# Changing a minibinder against a DUF4065 domain-containing protein

A loop tyrosine, flanked by a lysine and a glutamate, is the landmark of this site on the target, a DUF4065 domain-containing protein. A 64-residue minibinder meets the site with two helices. Nothing here comes from an assay: structures and binding outcomes alike are predictions.

Target: MIELASHIVDLSLEHKKYIYQLQLQKITYYTVLQGLKLNLIDKDTLKELYKYESGRFTPSRYGPRSEIIFLRYCVFGAERIFTNSFNNSYLRDMDFSHLNSIILPLLEEQTMDLCRKSMKNPIFEERFKDNKELSIEDIFELSEKYSDLK

Starting binder: NEELDVLRDMLAIARRDLVKFRRELARARDPRSAASRRDRRIIGRLERHIRLLKRAIAKVERAQ

Backbone model:
């Protein structure tokens, strides 16, 4: 998960789209959902993204959230993420360039619209109520039914 | 555990940076300068970051 988020930050900086950590959380979430729906992310890739317990999406007040993304980018506080040239020794070498066509439109989305849409489904509502992570099976269903932002 | 190694690396980096900025602030001539105010903000963020990293490590350790 953290390597995908790092790729999204790199792409945002290349395009001079300086994003917030909350915005990064939502873009990463919808990249996974839309990547699965378009068969650009396969089951083995999703399992790898879900390998770290702290990388998995958990419900929060502003929608699905990954703790490890927060832990890397919380150093910016409430500011825009203006660099990705820090603390890269623990990032695994993974290539997500094939997802750029999904990511680039997501950089243009309003952050609070993404937050609201990510919470308006029965899967999120149940996991938020139960205080449980979104399982791999939940992510597949969310991808199929709730990945469209239109 | 690969996840614990990542989180412990993050923690080690944050601790090293906290020591660095505490030393910079302690050496500052003017504690009211813009540089000193920036250093205090960074120190506060690093202290919070360290607490959150320790919490995440403990959670993963309990899940092992």

On binder helix 1, Glu2, Glu3 and Val6 gather around that tyrosine, target Tyr52, while Met10 touches target Tyr90. Helix 2 lies against target Phe70, Leu71 and Cys74. Each round changes the working design, the best binder so far, and is compared with it.

## Round 1: His49Phe/Leu52Val

Q: Does His49Phe/Leu52Val weaken or strengthen the binder's grip?

A: It greatly weakens the predicted grip, so the starting design stays. On helix 2, His49 hydrogen-bonds to the backbone of target Leu71 and touches Cys74, while binder Leu52 rests on target Phe70. The variant cannot be placed reliably, so its contacts are unknown, and neither change can be blamed alone.

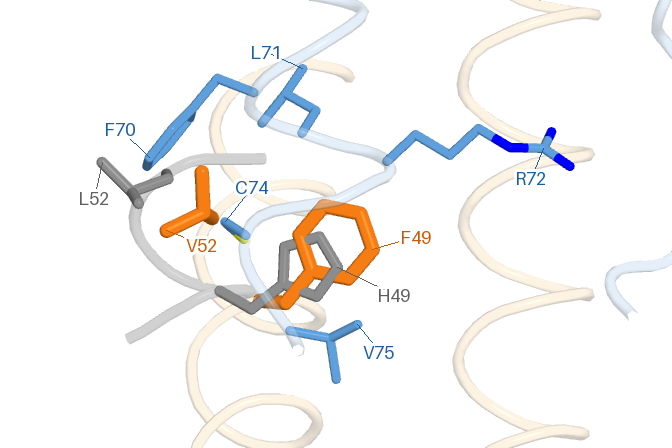
His49Phe/Leu52Val, with old side chains gray, new ones orange, and target Phe70, Leu71, Arg72, Cys74 and Val75 blue. Only one of the repeated predictions is pictured each time, with dashes for its possible hydrogen bonds; the text follows the consensus of the predictions, so the two can differ.

## Round 2: His49Ala

Q: Should I expect His49Ala to leave binding intact, or change it?

A: Expect a change for the better; Ala49 is carried forward. Alanine gives up the hydrogen bond and only grazes target Leu71 and Cys74. Elsewhere, binder Asp9 and Ile13 gain packing against target Tyr90, and binder Arg45 hydrogen-bonds to the backbone of target Val75. A small side chain may let both helices settle more favorably.

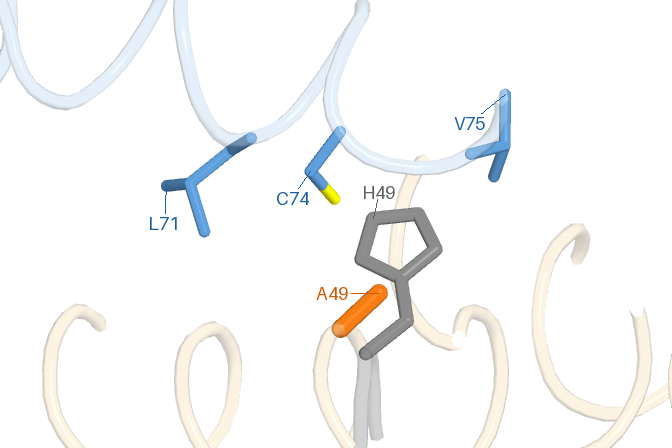
His49Ala beside target Leu71, Cys74 and Val75.

## Round 3: Leu46Tyr

Q: Would ordering Leu46Tyr give me a better binder?

A: Yes, a better one is predicted, and Tyr46 joins the working design. Both side chains reach from helix 2 to target Val75. With the partner unchanged, a plausible inference is that a broad ring covers this nonpolar side chain better.

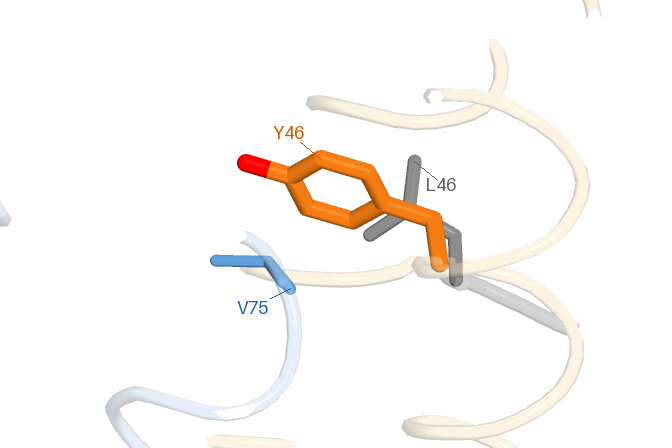
Leu46Tyr beside target Val75.

## Round 4: Ile42Arg

Q: What happens to binding if we go with Ile42Arg?

A: Predicted binding gets much weaker, so Ile42 stays. Neither residue at this helix 2 position touches the target consistently. Yet on helix 1, Glu2 loses its hydrogen bond to target Tyr52, Glu3 its packing against target Glu53, and Met10 its contact with target Ile2. The local contacts do not explain these distant losses.

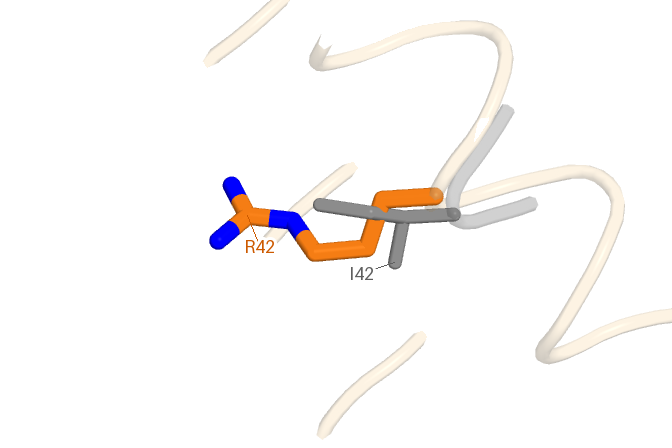
Ile42Arg, with no target residue near enough to draw.

## Round 5: Glu2Leu/Glu3Gln/Arg45Leu/Lys59Gln

Q: How would you describe the impact of Glu2Leu/Glu3Gln/Arg45Leu/Lys59Gln?

A: Strongly negative, by prediction, and the set is dropped. In the working design, Glu2 forms a salt bridge with target Lys51, and Glu3 hydrogen-bonds to target Glu53 and Ser54. Binder Arg45 lies along target Val75, Phe76 and Gly77 and pairs with Glu79, while binder Lys59 just brushes target Glu53. Removing the paired charges may hurt, but the variant has no dependable bound structure to check.

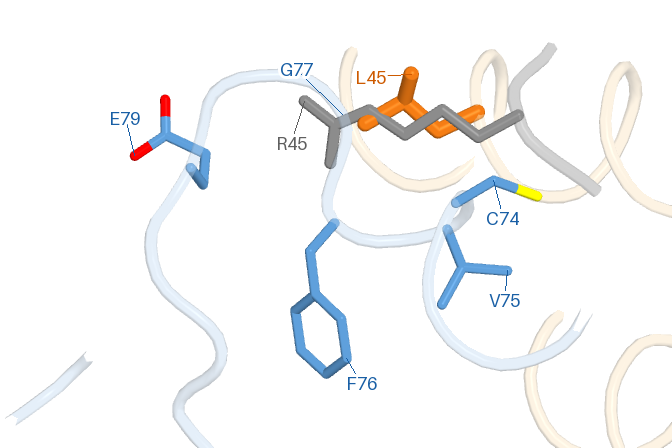
Arg45Leu beside target Cys74, Val75, Phe76, Gly77 and Glu79.

## Round 6: Asp9Gly/Ala14Asp

Q: Does Asp9Gly/Ala14Asp weaken or strengthen the grip?

A: It strengthens the modelled grip, and both helix 1 changes are kept. Gly9 largely gives up Asp9's contact with target Tyr90, while Asp14 forms a salt bridge with target Arg72 where alanine had no steady partner. Binder Leu7, Ile13 and Arg38 gain contacts with target Ile68, Phe86 and Glu79, respectively. The new charges may suit the site, though neither change is tested alone. Binder Glu2 and Glu3 lose the same contacts as in round 4, so those losses need not be decisive.

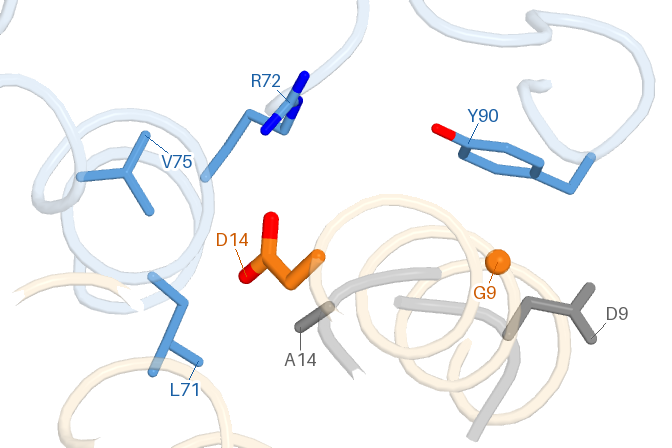
Asp9Gly/Ala14Asp beside target Leu71, Arg72, Val75 and Tyr90.

## Round 7: Glu2Ser/Tyr46Val/Leu52Val/Leu53Ala

Q: Should I expect Glu2Ser/Tyr46Val/Leu52Val/Leu53Ala to leave binding intact, or change it?

A: Expect a large change for the worse; none is kept. Serine lacks the charge that pairs with target Lys51, and the helix 2 changes shrink the side chains covering target Val75, Phe70 and Leu71. Too much contact may go at once, but no trustworthy placement emerges to confirm this.

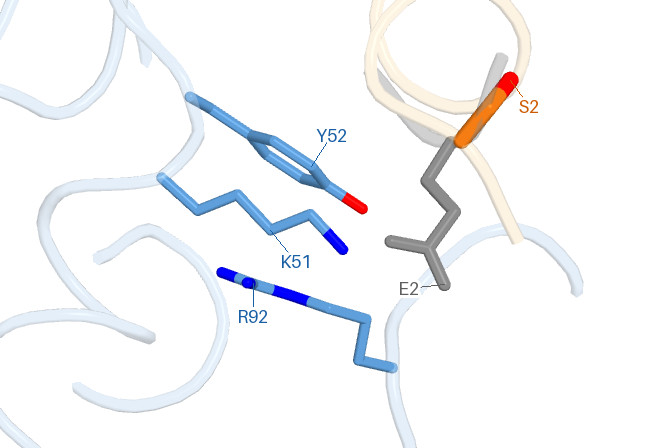
Glu2Ser beside target Lys51, Tyr52 and Arg92.

## Round 8: Val6Phe

Q: Would ordering Val6Phe give me a better binder?

A: No, a far worse one is predicted, so Val6 stays. Valine on helix 1 sits against target Tyr52, Tyr90 and Leu91, and phenylalanine also reaches Ile2 and Ile68. However, binder Leu7, Met10 and Ile13 lose target Ile68, Ile2 and Phe86, respectively. The ring seems to gain contacts by displacing its neighbors.

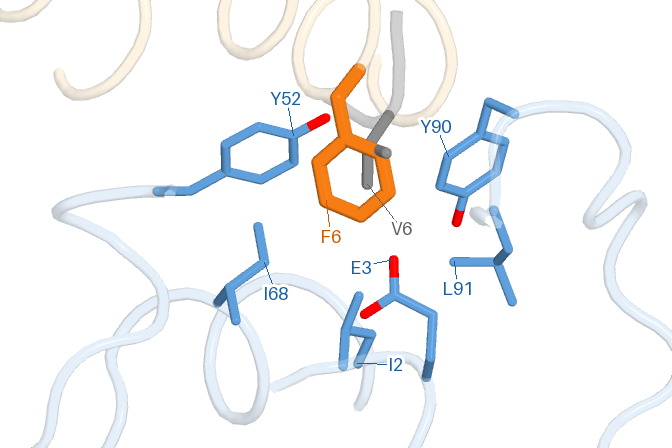
Val6Phe beside target Ile2, Glu3, Tyr52, Ile68, Tyr90 and Leu91.

## Round 9: Met10Phe/Ile13Asp/Arg45Asn/Leu52Asn

Q: What happens to binding with Met10Phe/Ile13Asp/Arg45Asn/Leu52Asn?

A: It is predicted to improve, and all four changes are carried forward. Phe10 keeps methionine's contacts with target Ile2, Ile68 and Arg72 and adds Leu71 and Tyr90. Asp13 leaves target Phe86 but gains a salt bridge with Arg72 and a hydrogen bond to Tyr90.

On helix 2, Asn45 holds target Val75 while releasing Phe76 and Glu79, and Asn52 still touches target Phe70. Binder Ala56 gains target Leu71, and binder Leu7 loses target Ile68. A ring in a largely nonpolar patch and an acid beside arginine both make chemical sense, but the credit belongs to the set.

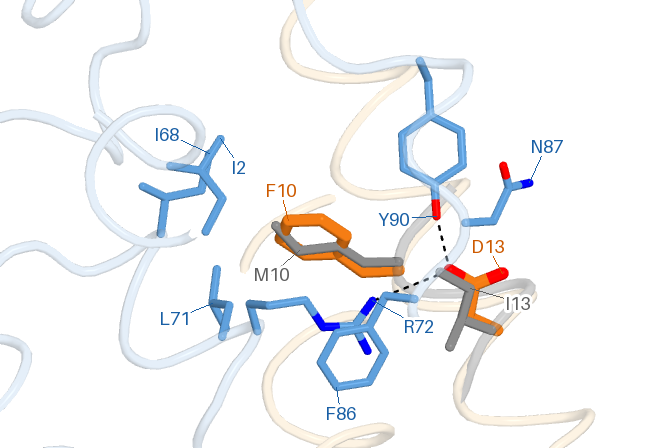
Met10Phe/Ile13Asp beside target Ile2, Ile68, Leu71, Arg72, Phe86, Asn87 and Tyr90.

## Round 10: Asp14Phe

Q: How would you describe the impact of Asp14Phe?

A: Negligible, by prediction, so Asp14 stays. Phenylalanine trades the salt bridge for packing against target Arg72, Val75 and Phe86. Binder Asp13 also loses its bridge to that arginine, and binder Phe10 loses target Leu71. The new packing may roughly repay these losses.

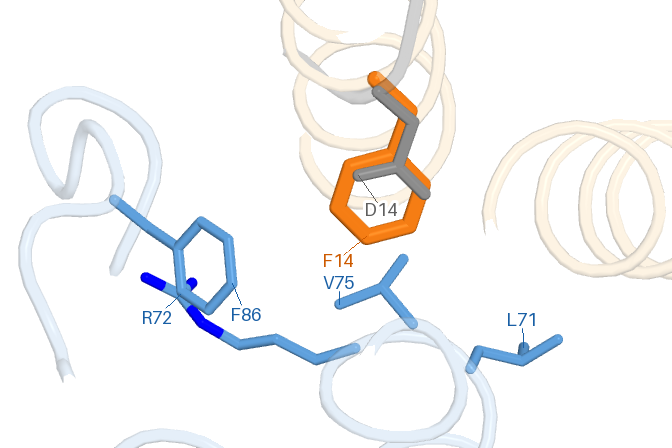
Asp14Phe beside target Leu71, Arg72, Val75 and Phe86.

## Round 11: Phe10Tyr

Q: Does Phe10Tyr weaken or strengthen the grip?

A: It weakens the computed grip, and Phe10 stays. Tyrosine keeps target Arg72 and Tyr90 but loses Ile2, Ile68 and Leu71, suggesting that its hydroxyl fits poorly among nonpolar side chains. Binder Val6 also loses target Leu91, and binder Asp13 its hydrogen bond to target Tyr90, although binder Glu3 regains packing against target Glu53.

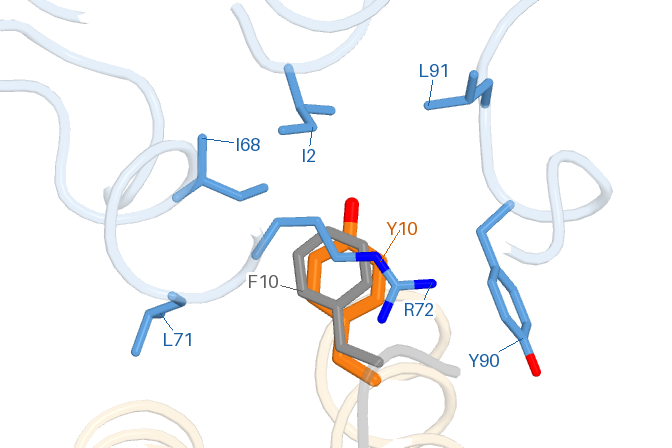
Phe10Tyr beside target Ile2, Ile68, Leu71, Arg72, Tyr90 and Leu91.

## Round 12: Glu3Asp

Q: Should I expect Glu3Asp to leave binding intact, or change it?

A: Expect a change for the worse; Glu3 stays. The shorter acid still touches target Tyr52 and hydrogen-bonds to Ser54, but misses the backbone of Glu53. Binder Val6 loses target Tyr52, while binder Glu2 regains a hydrogen bond to it. Since the charge is conserved, reach probably matters here.

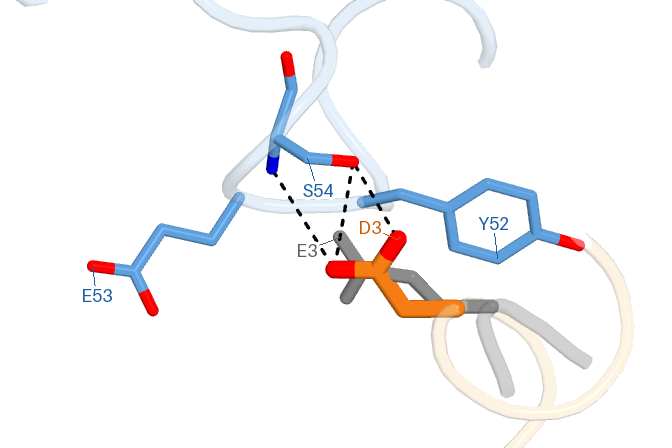
Glu3Asp beside target Tyr52, Glu53 and Ser54.

## Round 13: Arg16Asp/Arg38Phe/Tyr46Leu/Asn52Leu

Q: Would ordering Arg16Asp/Arg38Phe/Tyr46Leu/Asn52Leu give me a better binder?

A: No, a worse one is predicted, and the set is dropped. Position 16 on helix 1 has no lasting target contact either way. On helix 2, Phe38 rests against target Phe82, which arginine only skimmed, while Leu46 and Leu52 retain target Val75 and Phe70. Binder Ala56 loses target Leu71. A cost from removing the ring at 46 would agree with round 3, but is not isolated here.

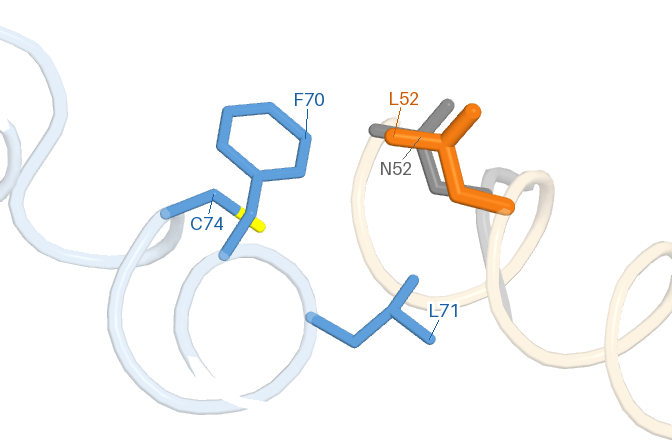
Asn52Leu beside target Phe70, Leu71 and Cys74.

## Round 14: Asp13Ser/Leu53Ile

Q: What happens to binding with Asp13Ser/Leu53Ile?

A: Predicted binding is roughly unchanged, so the working design stands. Ser13 gives up the bonds to target Arg72 and Tyr90, only grazing Arg72 and Phe86, and binder Phe10 loses target Tyr90. Ile53 touches target Leu71 as leucine does. Either aspartate's bonds add little overall, or isoleucine compensates.

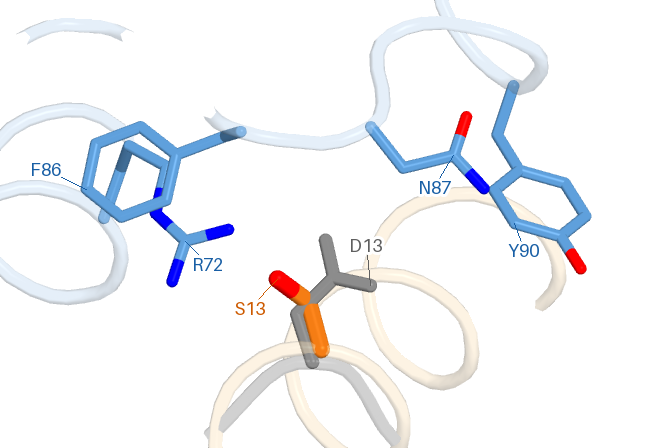
Asp13Ser beside target Arg72, Phe86, Asn87 and Tyr90.

## Round 15: Asp13Glu

Q: How would you describe the impact of Asp13Glu?

A: Negligible, as modelled, and Asp13 stays. Glutamate keeps the salt bridge with target Arg72, exchanging the Tyr90 contacts for packing against target Phe86 and Asn87 and a hydrogen bond to the latter's backbone. This loop appears to accommodate either length of acid.

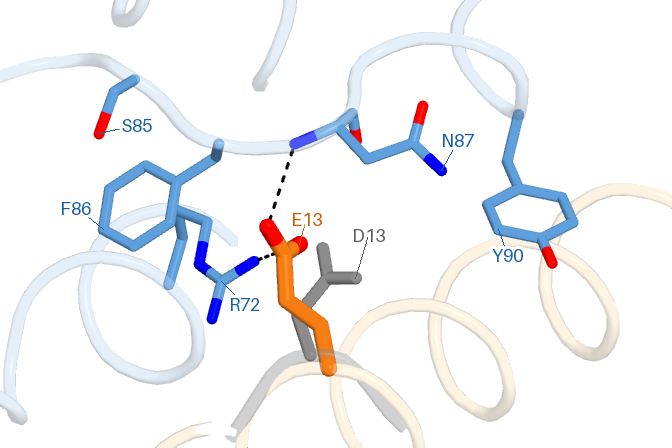
Asp13Glu beside target Arg72, Ser85, Phe86, Asn87 and Tyr90.

## Round 16: Tyr46Phe

Q: Does Tyr46Phe weaken or strengthen the grip?

A: Neither: the predicted grip is essentially unchanged, and Tyr46 stays. Both rings lie against target Val75, suggesting that the benefit in round 3 comes from the ring and needs no hydroxyl.

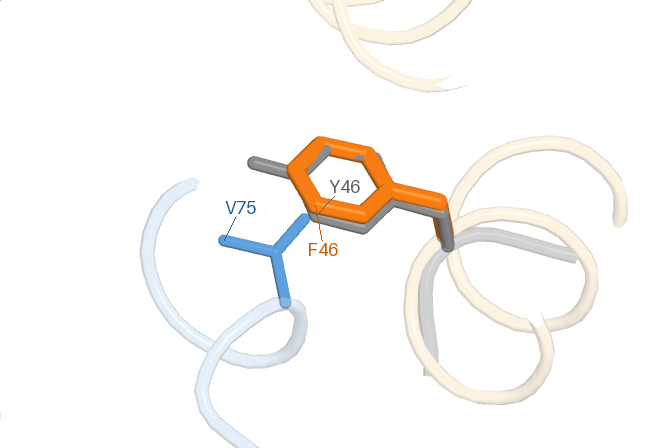
Tyr46Phe beside target Val75.

## The final design

The best design comes from round 9 and is predicted to bind far better than the start. It carries Asp9Gly/Met10Phe/Ile13Asp/Ala14Asp/Arg45Asn/Leu46Tyr/His49Ala/Leu52Asn.

Final binder: NEELDVLRGFLADDRRDLVKFRRELARARDPRSAASRRDRRIIGNYERAIRNLKRAIAKVERAQ

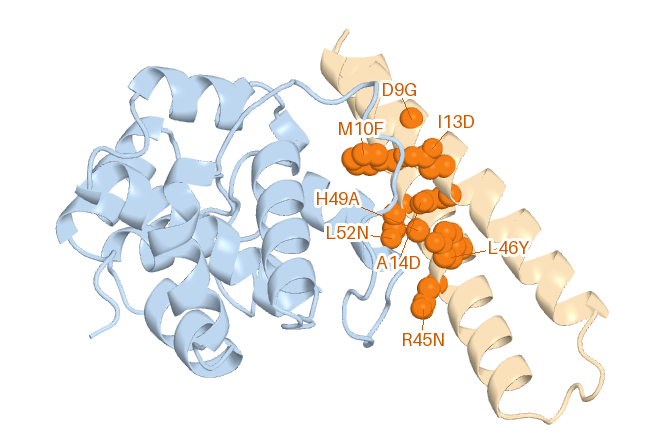
The final complex, with the target pale blue, the binder pale orange, and side chains that differ from the start as orange spheres.

## What this target wants from a binder

On binder helix 1, the predictions favor glutamate's reach at 3 for target Glu53 and Ser54, a compact valine at 6 against target Tyr52, Tyr90 and Leu91, and phenylalanine at 10 for the patch around target Ile2, Ile68 and Leu71. Binder Glu2 pairs with target Lys51, though it is never changed alone. Acids at 13 and 14 pair with target Arg72, but designs lacking those bridges can fare about as well.

On helix 2, the predictions favor an aromatic ring at 46 over target Val75 and a small residue at 49. Binder Asn45 hydrogen-bonds to that valine's backbone, Asn52 meets target Phe70, and Leu53 and Ala56 cover target Leu71.

The predictions argue against a shorter acid at binder position 3, a bulky ring at 6, a ring hydroxyl at 10, arginine at 42, and stripping several charged or packing side chains at once.